Scientist: The target is 8-oxo-dGTP diphosphatase from Gammaproteobacteria: MTKRVHVAVGVIYRQGQFFLTKRLANAHQGGKWEFPGGKVEDNETVHQALHRELQEEIAIDTLAMQPLIEISHDYVDKQVLLEVFLVDQFAGEPTAQEGQQQGWFSADQLSEIDFPKANDAIVAKIIDKGL

The starting nanobody, numbered sequentially along its chain, is: QVQLVETGGGLVQPGGSLRLSCTASGYDDGFHAMNWVRQAPGKGLEWLSGINIVGNNAYYVDSVKGRFTISRDNAKNTLYLQMNSLQPDDTAVYFCARAGSSGPIGEFAYWGQGTQVTVSS

Structure prediction before any mutation:
């Protein structure tokens, strides 16, 4: 029986820049920058999950989200679906809540960041949209 | 193109209540906060209330806080405004509105046609 993992990902955008946090060194894939997000739980929609994760991780209230890209990966023991949303309207100042490094990056700077491989498609989509 | 349609306006006596509805239809490029705005006779637009995309955080201008309650039902694509303790100066056309996909939060791109609320003896 193949386990299905559904992940919501937020591309937090303001005035030409994208907000990222850096995974803590002791976490899985530690030390890499990432877009905020997390797993969709059984009792919620992907939109509810992303709103919850953005509140928990970076302390923002989501006021708009638009579909950006959907990424599917099949692994030996699971299927992973990433639903990625552009979040360009929010209340509060994005702030990492667990002591991570944080920053705002331009689209050009995103191309220089060593992301987990699944996230390369997100950066490509950002550039393709001219953001 | 998103279409917004308000219903529920009417004539009420001072101290009365009304519940406004706004139904969204048409193609939409995402999920957005929704807002109520009113325009009294001879006055400009006044933002009253907003609600986040999931409906669990609501915002109000001070003059309606405690009397008006915004809510939404995303399964029905419907926004509500419960208005209690209405007074004559609440008389206005009430609009639901939302921002465009890339615009500033305070600039609404989509508006309903409005529904008239009249509070009079």
């Amino acid at each position: 029986m193949t386990k299905r993992v559904h992940v919501a990902v937020g591309v937090i955008y303001r005035q030409g820049q994208f907000f990222l946090t850096k995974r803590l060194a002791n976490a899985h894939q530690g030390g890499k920058w990432e877009f905020p997000g997390g797993k969709v739980e059984d009792n919620e929609t992907v939109h509810q999950a992303l709103h919850r994760e953005l509140q928990e991780e970076i302390a923002i209230d989501t006021l708009a989200m638009q579909p950006l890209i959907e990424i599917s990966h099949d692994y030996v023991d699971k299927q992973v679906l990433l639903e990625v949303f552009l979040v360009d309207q929010f209340a509060g100042e994005p702030t990492a809540q667990e002591g991570q490094q944080q920053g705002w990056f331009s689209a050009d700077q995103l191309s220089e960041i060593d992301f987990p491989k699944a996230n390369d498609a997100i950066v490509a989509k950002i550039i393709d949209k001219g953001l | 193109q998103v279409q917004l349609v308000e219903t529920g306006g009417g004539l009420v006596q001072p101290g009365g209540s009304l519940r406004l509805s706004c139904t969204a239809s048409g193609y939409d490029d995402g999920f957005h906060a929704m807002n109520w705005v009113r325009q009294a006779p001879g006055k400009g637009l006044e933002w009253l209330s907003g609600i986040n995309i999931v409906g669990n955080n609501a915002y109000y201008v001070d003059s309606v806080k405690g009397r008006f309650t915004i809510s939404r039902d995303n399964a029905k694509n419907t926004l509500y405004l419960q208005m209690n303790s209405l007074q004559p100066d609440d008389t206005a056309v009430y609009f639901c509105a939302r921002a465009g996909s890339s615009g500033p939060i305070g600039e609404f791109a989509y508006w309903g046609q409005g529904t008239q609320v009249t509070v009079s003896s």

Every structure and outcome here is predicted, and none is measured.

If we introduce Asp29Ile/Asn52Tyr/Val54Thr into the binder, should we expect it to improve?

Colleague: No, expect a decline. In the starting binder, Asn52 in CDR2 hydrogen-bonds to target Asp61, Val54 rests against target Gln48 and His51, and Asp29 in CDR1 only grazes the surface. The variant cannot be placed reliably on the target, and no single replacement can take the blame.

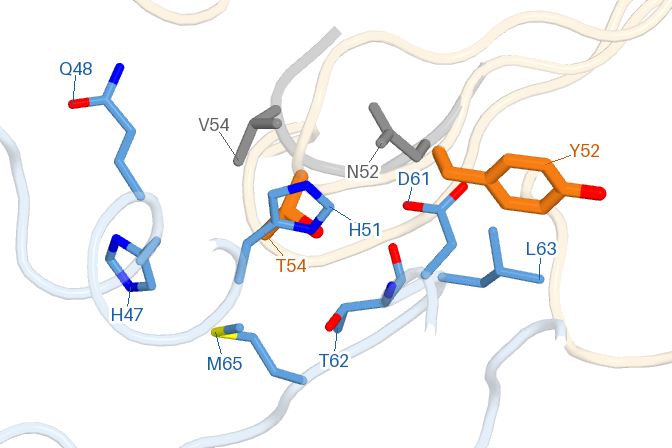
Asn52Tyr/Val54Thr is overlaid on the earlier pose near target Gln48, His51 and Asp61, with old side chains gray, new ones orange and target residues blue. These views use one predicted model apiece and draw its polar contacts as dashes; only those that persist from model to model count as bonds in the text.

Scientist: Does the Asn56Asp variant have less predicted affinity than the incumbent, our best design so far?

Colleague: No, it is predicted to have far more, and it becomes the incumbent. Both side chains hydrogen-bond from CDR2 to target His51. A carboxylate may be the stronger partner for that histidine, apparently enough to outweigh the nearby negative charge of target Asp61 and a lost contact between binder His32 and target Ala64.

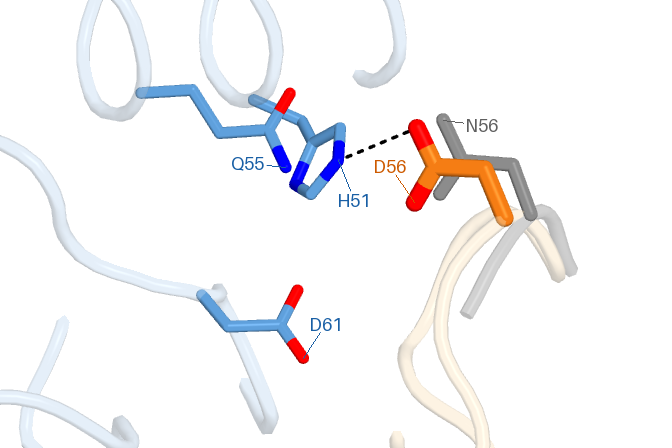
Asn56Asp is shown with target His51, Gln55 and Asp61.

Scientist: Does Asn52Gln/Asn57His/Ser101Thr match, exceed or fall short of the incumbent's modelled binding?

Colleague: It falls far short, with no dependable pose. Both original CDR2 asparagines hydrogen-bond to target Asp61, while Ser101 in CDR3 makes only glancing contact. Larger side chains may disrupt the fit around Asp61, though this trial does not separate the replacements.

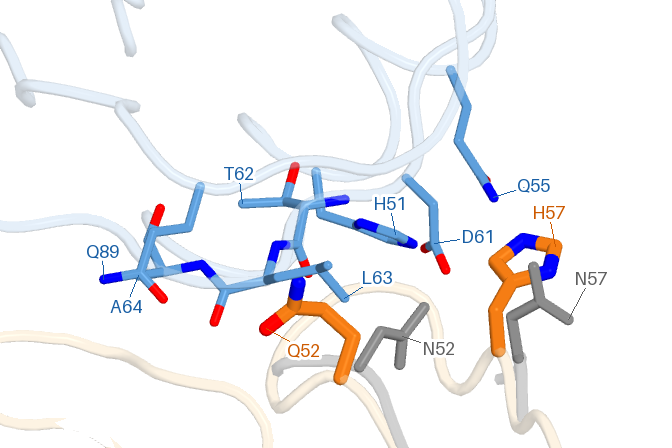
Asn52Gln/Asn57His is overlaid on the earlier pose near target Gln55, Asp61 and Thr62.

Scientist: Which direction does predicted binding move with Asn57Ser?

Colleague: Downward. The binder's asparagine lies against target Asp61 and hydrogen-bonds to it, whereas serine merely brushes that residue and target Gln55. Serine is still polar, but probably too short to make the bond.

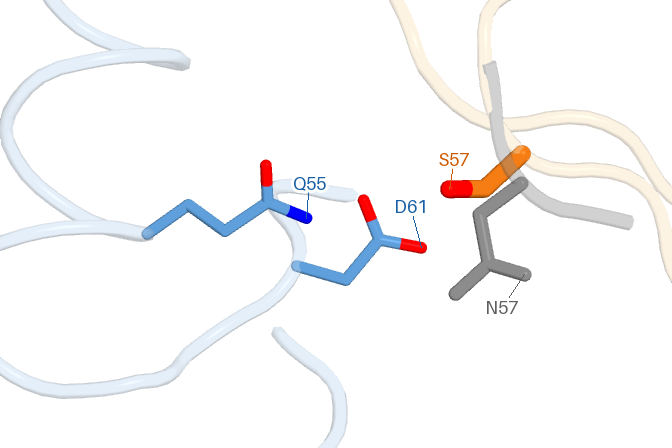
Asn57Ser is shown with target Gln55 and Asp61.

Scientist: Is the Asn52Arg variant expected to keep, gain or lose binding?

Colleague: It is likely to lose a great deal. Arginine might seem a natural partner for target Asp61, but replacing the hydrogen-bonded asparagine leaves no trustworthy pose. I infer that size and geometry matter more here than opposite charge.

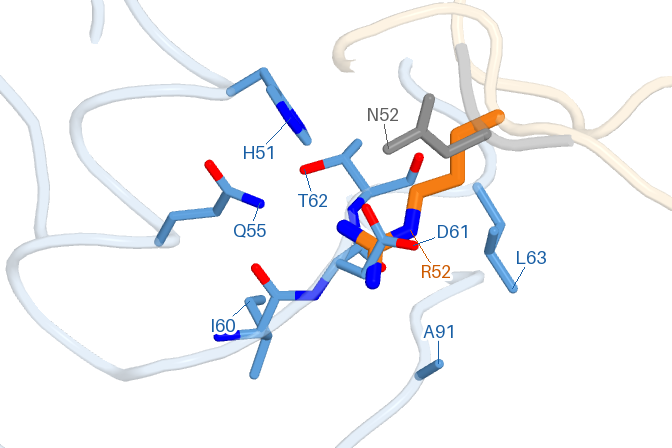
Asn52Arg is overlaid on the earlier pose near target Ile60, Asp61 and Thr62.

Scientist: If we introduce His32Phe/Ile53Asp/Ser101Lys, should we expect an improvement?

Colleague: No, expect a steep decline. Binder His32 and Ser101 touch the target only lightly, but Ile53 in CDR2 nestles against target Thr62 through Met65 and shares a backbone hydrogen bond with Thr62. A charge on that largely nonpolar stretch could be costly, although the variant's placement is uncertain and the other replacements may contribute.

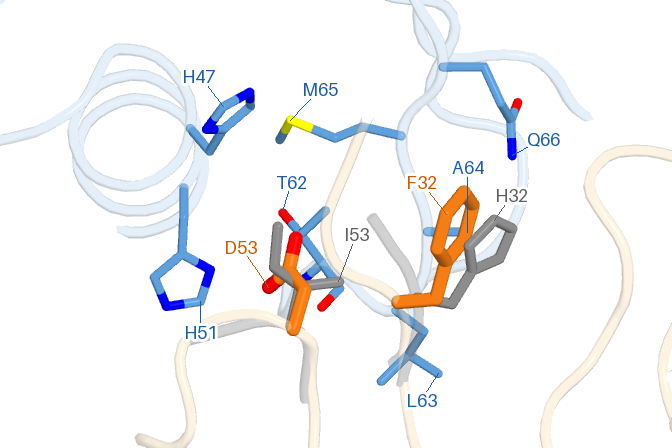
His32Phe/Ile53Asp is overlaid on the earlier pose along target Thr62 through Gln66.

Scientist: Does Asn57Phe leave less predicted affinity than the incumbent has?

Colleague: Yes, far less is predicted. Phenylalanine cannot supply the asparagine's side-chain hydrogen bond to target Asp61, and no convincing pose emerges. Serine also fares poorly here, which suggests that the position needs both polarity and suitable reach.

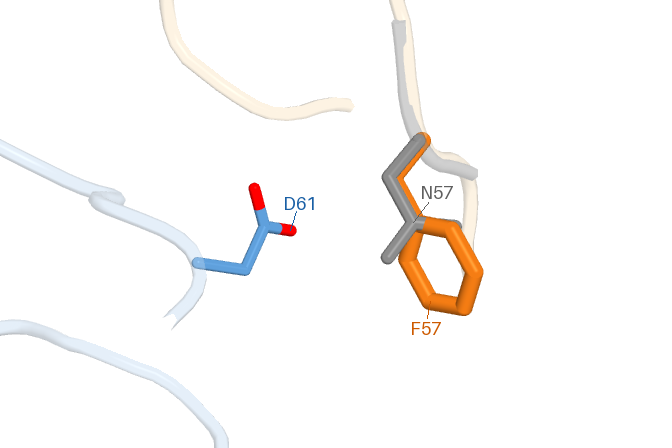
Asn57Phe is shown with target Asp61.

Scientist: Does Phe31Ile retain, exceed or fall short of the incumbent's computed binding?

Colleague: It exceeds it and is carried forward. At this CDR1 position, both residues lean on target His47 and Met65 and form a backbone hydrogen bond with Met65. The smaller side chain may fit more comfortably, but the contacts do not explain the gain.

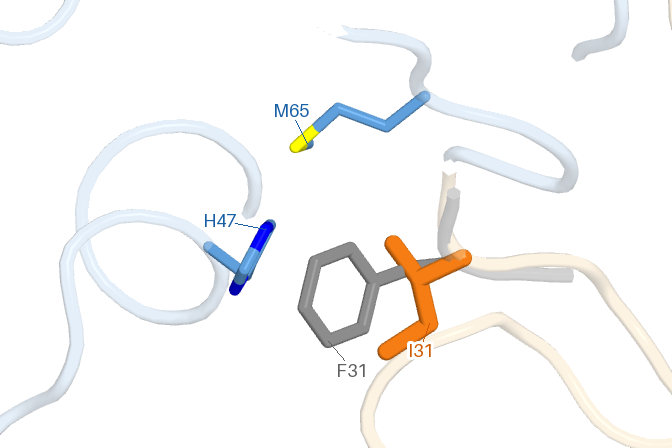
Phe31Ile is shown with target His47 and Met65.

Scientist: Which way does modelled binding move with Tyr59Asn/Ala99Asn/Gly100Thr?

Colleague: Sharply downward. Binder Tyr59 hydrogen-bonds to target Asp61, while the shorter asparagine finds no lasting contact. CDR3 positions 99 and 100 meet target Gln89 much as before. Elsewhere, binder Ile53 loses its backbone bond to target Thr62, and both Ile53 and Asn57 lose some packing. CDR2 seems to loosen, though any of the replacements could be responsible.

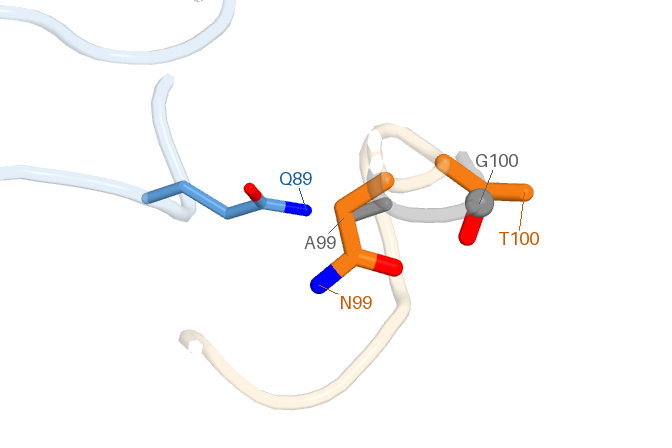
Ala99Asn/Gly100Thr is shown with target Gln89.

Scientist: Should the Ser102Leu variant keep, gain or lose binding?

Colleague: It is predicted to gain, and it becomes the incumbent. Serine at this CDR3 position has no stable partner. Leucine reaches target Tyr13 and Asp88, and its backbone hydrogen-bonds to Asp88, while binder His32 gains contact with target Gln66. The larger hydrophobic side chain plausibly anchors the loop on previously unused surface.

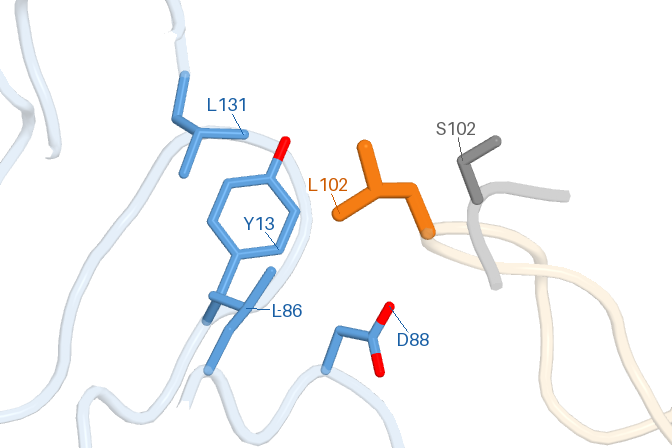
Ser102Leu is shown with target Tyr13, Leu86, Asp88 and Leu131.

Scientist: With Ile31Tyr/Ile53Leu/Glu107Ala, should we expect a better binder?

Colleague: No, expect a much worse one. Binder Tyr31 adds a hydrogen bond to target His47, Leu53 keeps the isoleucine's contacts, and position 107 has no steady partner either way. Other contacts rearrange, with binder Ile105 leaving target Leu63, but these mixed changes do not account for so large a drop.

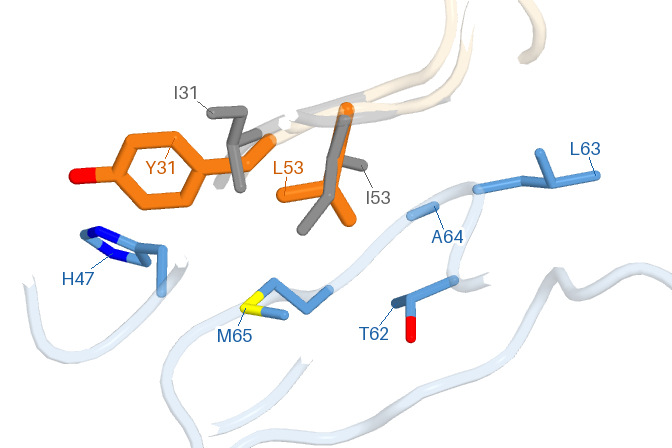
Ile31Tyr/Ile53Leu is shown with target His47 and Thr62 through Met65.

Scientist: Is Leu102Ile predicted to hold less affinity than the incumbent?

Colleague: Yes, less is expected. Isoleucine touches target Leu86 but gives up leucine's contacts with target Tyr13 and Asp88, including the backbone hydrogen bond. Binder Ser101 also loses its bond to target Gln66. Branching next to the backbone may keep the loop from settling.

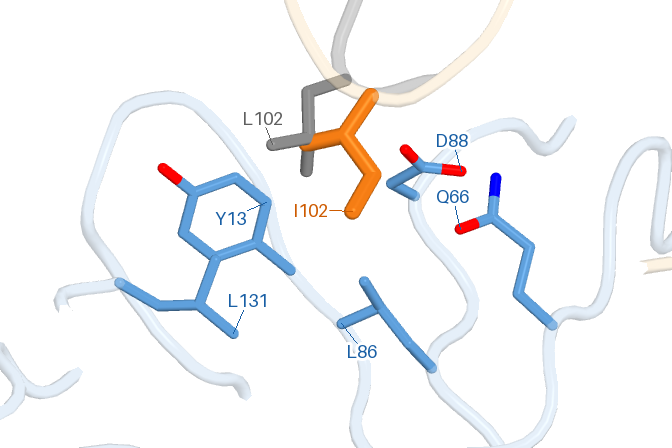
Leu102Ile is shown with target Tyr13, Gln66, Leu86 and Asp88.

Scientist: Does Gly30Leu match, exceed or fall short of the incumbent's predicted binding?

Colleague: It falls short. This CDR1 glycine skims target Met65 through Pro67. Leucine settles against target Gln66, but binder His32 loses that same contact, and binder Ile53 leaves target Ala64. The added bulk may disturb its neighbours.

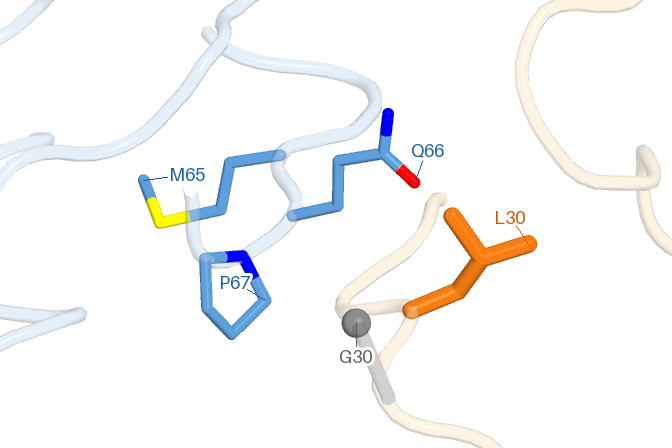
Gly30Leu is shown with target Met65, Gln66 and Pro67.

Scientist: In which direction does His32Tyr/Leu102Phe/Gly103Tyr take computed binding?

Colleague: Upward, and all three replacements pass into the incumbent. Binder Phe102 keeps leucine's contacts and adds target Leu86 and Leu131, nonpolar partners well suited to an aromatic ring. Binder Tyr32 covers target Ala64 as well as Gln66, while Tyr103, like the glycine, only grazes target Gln89. Broader packing may explain the gain, but no replacement earns individual credit. Binder Ile105 leaves target Leu63 here too, so that contact seems dispensable.

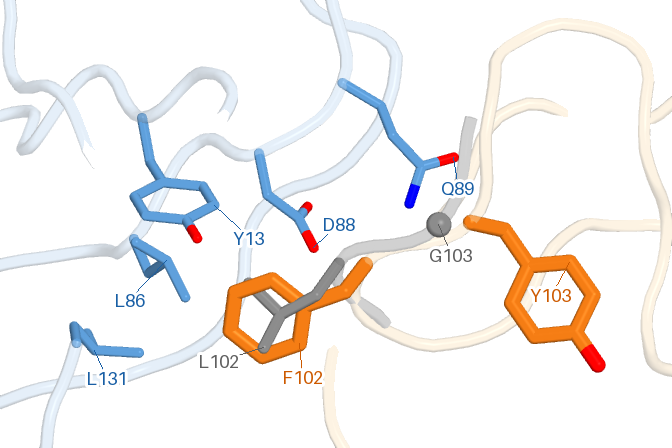
Leu102Phe/Gly103Tyr is shown with target Tyr13, Leu86, Asp88, Gln89 and Leu131.

Scientist: Is Ile31Glu expected to keep, gain or lose binding?

Colleague: It is likely to keep about the same, so the incumbent stays. Glutamate preserves the contact with target His47 and the backbone bond to Met65, and also lies against that methionine. A bond made through the backbone may help the position tolerate such different chemistry.

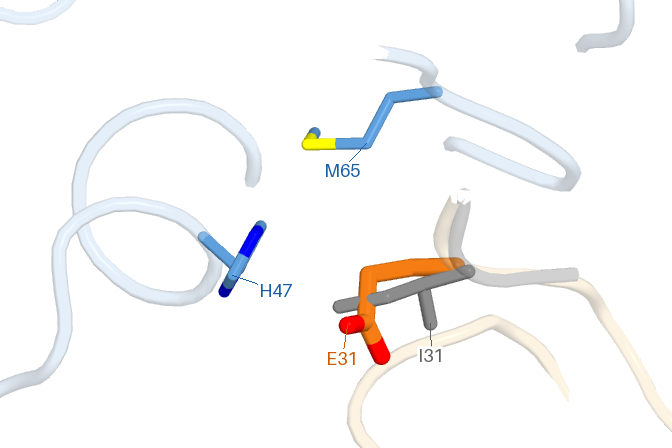
Ile31Glu is shown with target His47 and Met65.

Scientist: If we introduce Ile53Asn, should the binder improve?

Colleague: No, expect a large decline. Asparagine holds none of isoleucine's contacts with target Thr62 through Met65, even the backbone bond. The binder shifts, and its Ile105 comes away from target Gln89. This single replacement suggests that hydrophobic packing at position 53 helps seat the whole interface.

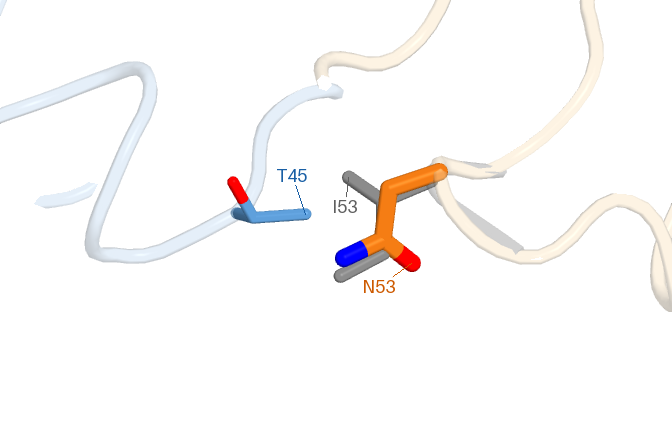
Ile53Asn is shown near target Thr45, with the old binder overlaid on the new pose.

Scientist: Does Ile31Val retain less predicted affinity than the incumbent?

Colleague: No, about the same is predicted, and Ile31 stays. Valine makes the same contact with target His47 and the same backbone bond to Met65, so isoleucine's extra carbon appears to add little.

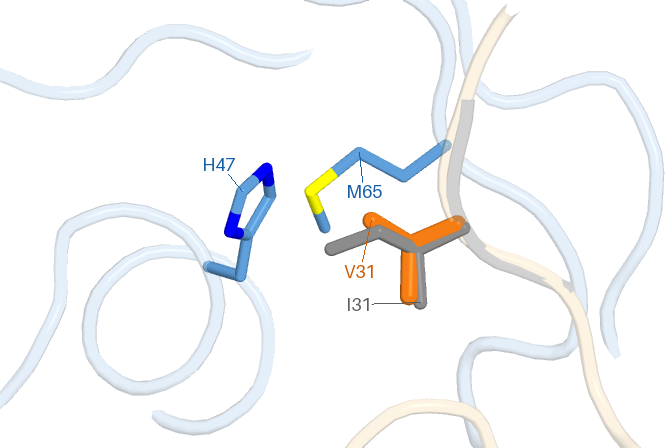
Ile31Val is shown with target His47 and Met65.

Scientist: On the present incumbent, does Gly30Leu retain, raise or lower modelled binding?

Colleague: It lowers it again. Where glycine lightly touches the target, leucine now finds no consistent partner. Binder Tyr32 loses target Gln66, and binder Ile53 loses target Ala64. Similar losses in both backgrounds suggest that the loop benefits from glycine's small size or backbone freedom.

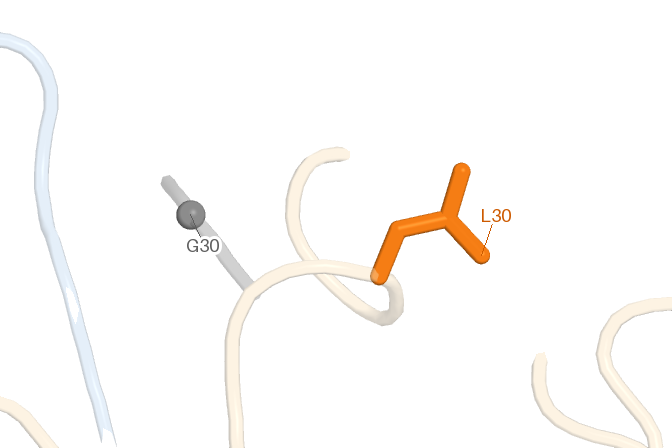
Gly30Leu is shown with the old binder overlaid on the new pose.

Scientist: Which design comes out best overall?

Colleague: The one carrying Phe31Ile/His32Tyr/Asn56Asp/Ser102Phe/Gly103Tyr. It is predicted to bind far better than the start, and its interface is modelled with confidence. Its sequence is: QVQLVETGGGLVQPGGSLRLSCTASGYDDGIYAMNWVRQAPGKGLEWLSGINIVGDNAYYVDSVKGRFTISRDNAKNTLYLQMNSLQPDDTAVYFCARAGSFYPIGEFAYWGQGTQVTVSS

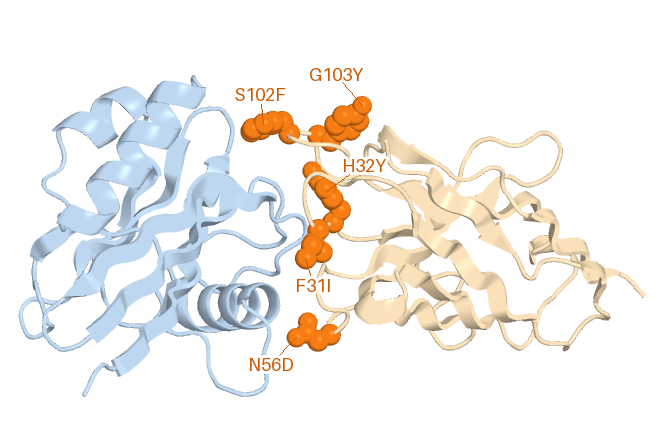
The final complex has the target in pale blue and the binder in pale orange, with side chains that differ from the start as orange spheres.

Scientist: What does this target want from a binder?

Colleague: The predictions favor backbone hydrogen bonds from binder positions 53, 33 and 31 to target Thr62, Leu63 and Met65, respectively, with hydrophobic Ile53 lying along that stretch. Position 31 is more permissive: isoleucine does better than phenylalanine, and valine or glutamate serves about as well as isoleucine.

Around target Asp61, they favor the neutral hydrogen-bonding side chains of binder Asn52, Asn57 and Tyr59, with an aspartate at binder position 56 facing target His51. In CDR3, they favor a large hydrophobic residue at 102 that reaches target Tyr13 and preserves the backbone bond to Asp88. Leucine does this, and phenylalanine, accompanied by binder Tyr32 and Tyr103, also covers target Leu86 and Leu131.

In the binder, the predictions argue against arginine at 52, asparagine at 53, serine or phenylalanine at 57, isoleucine in place of leucine at 102, and leucine in place of Gly30.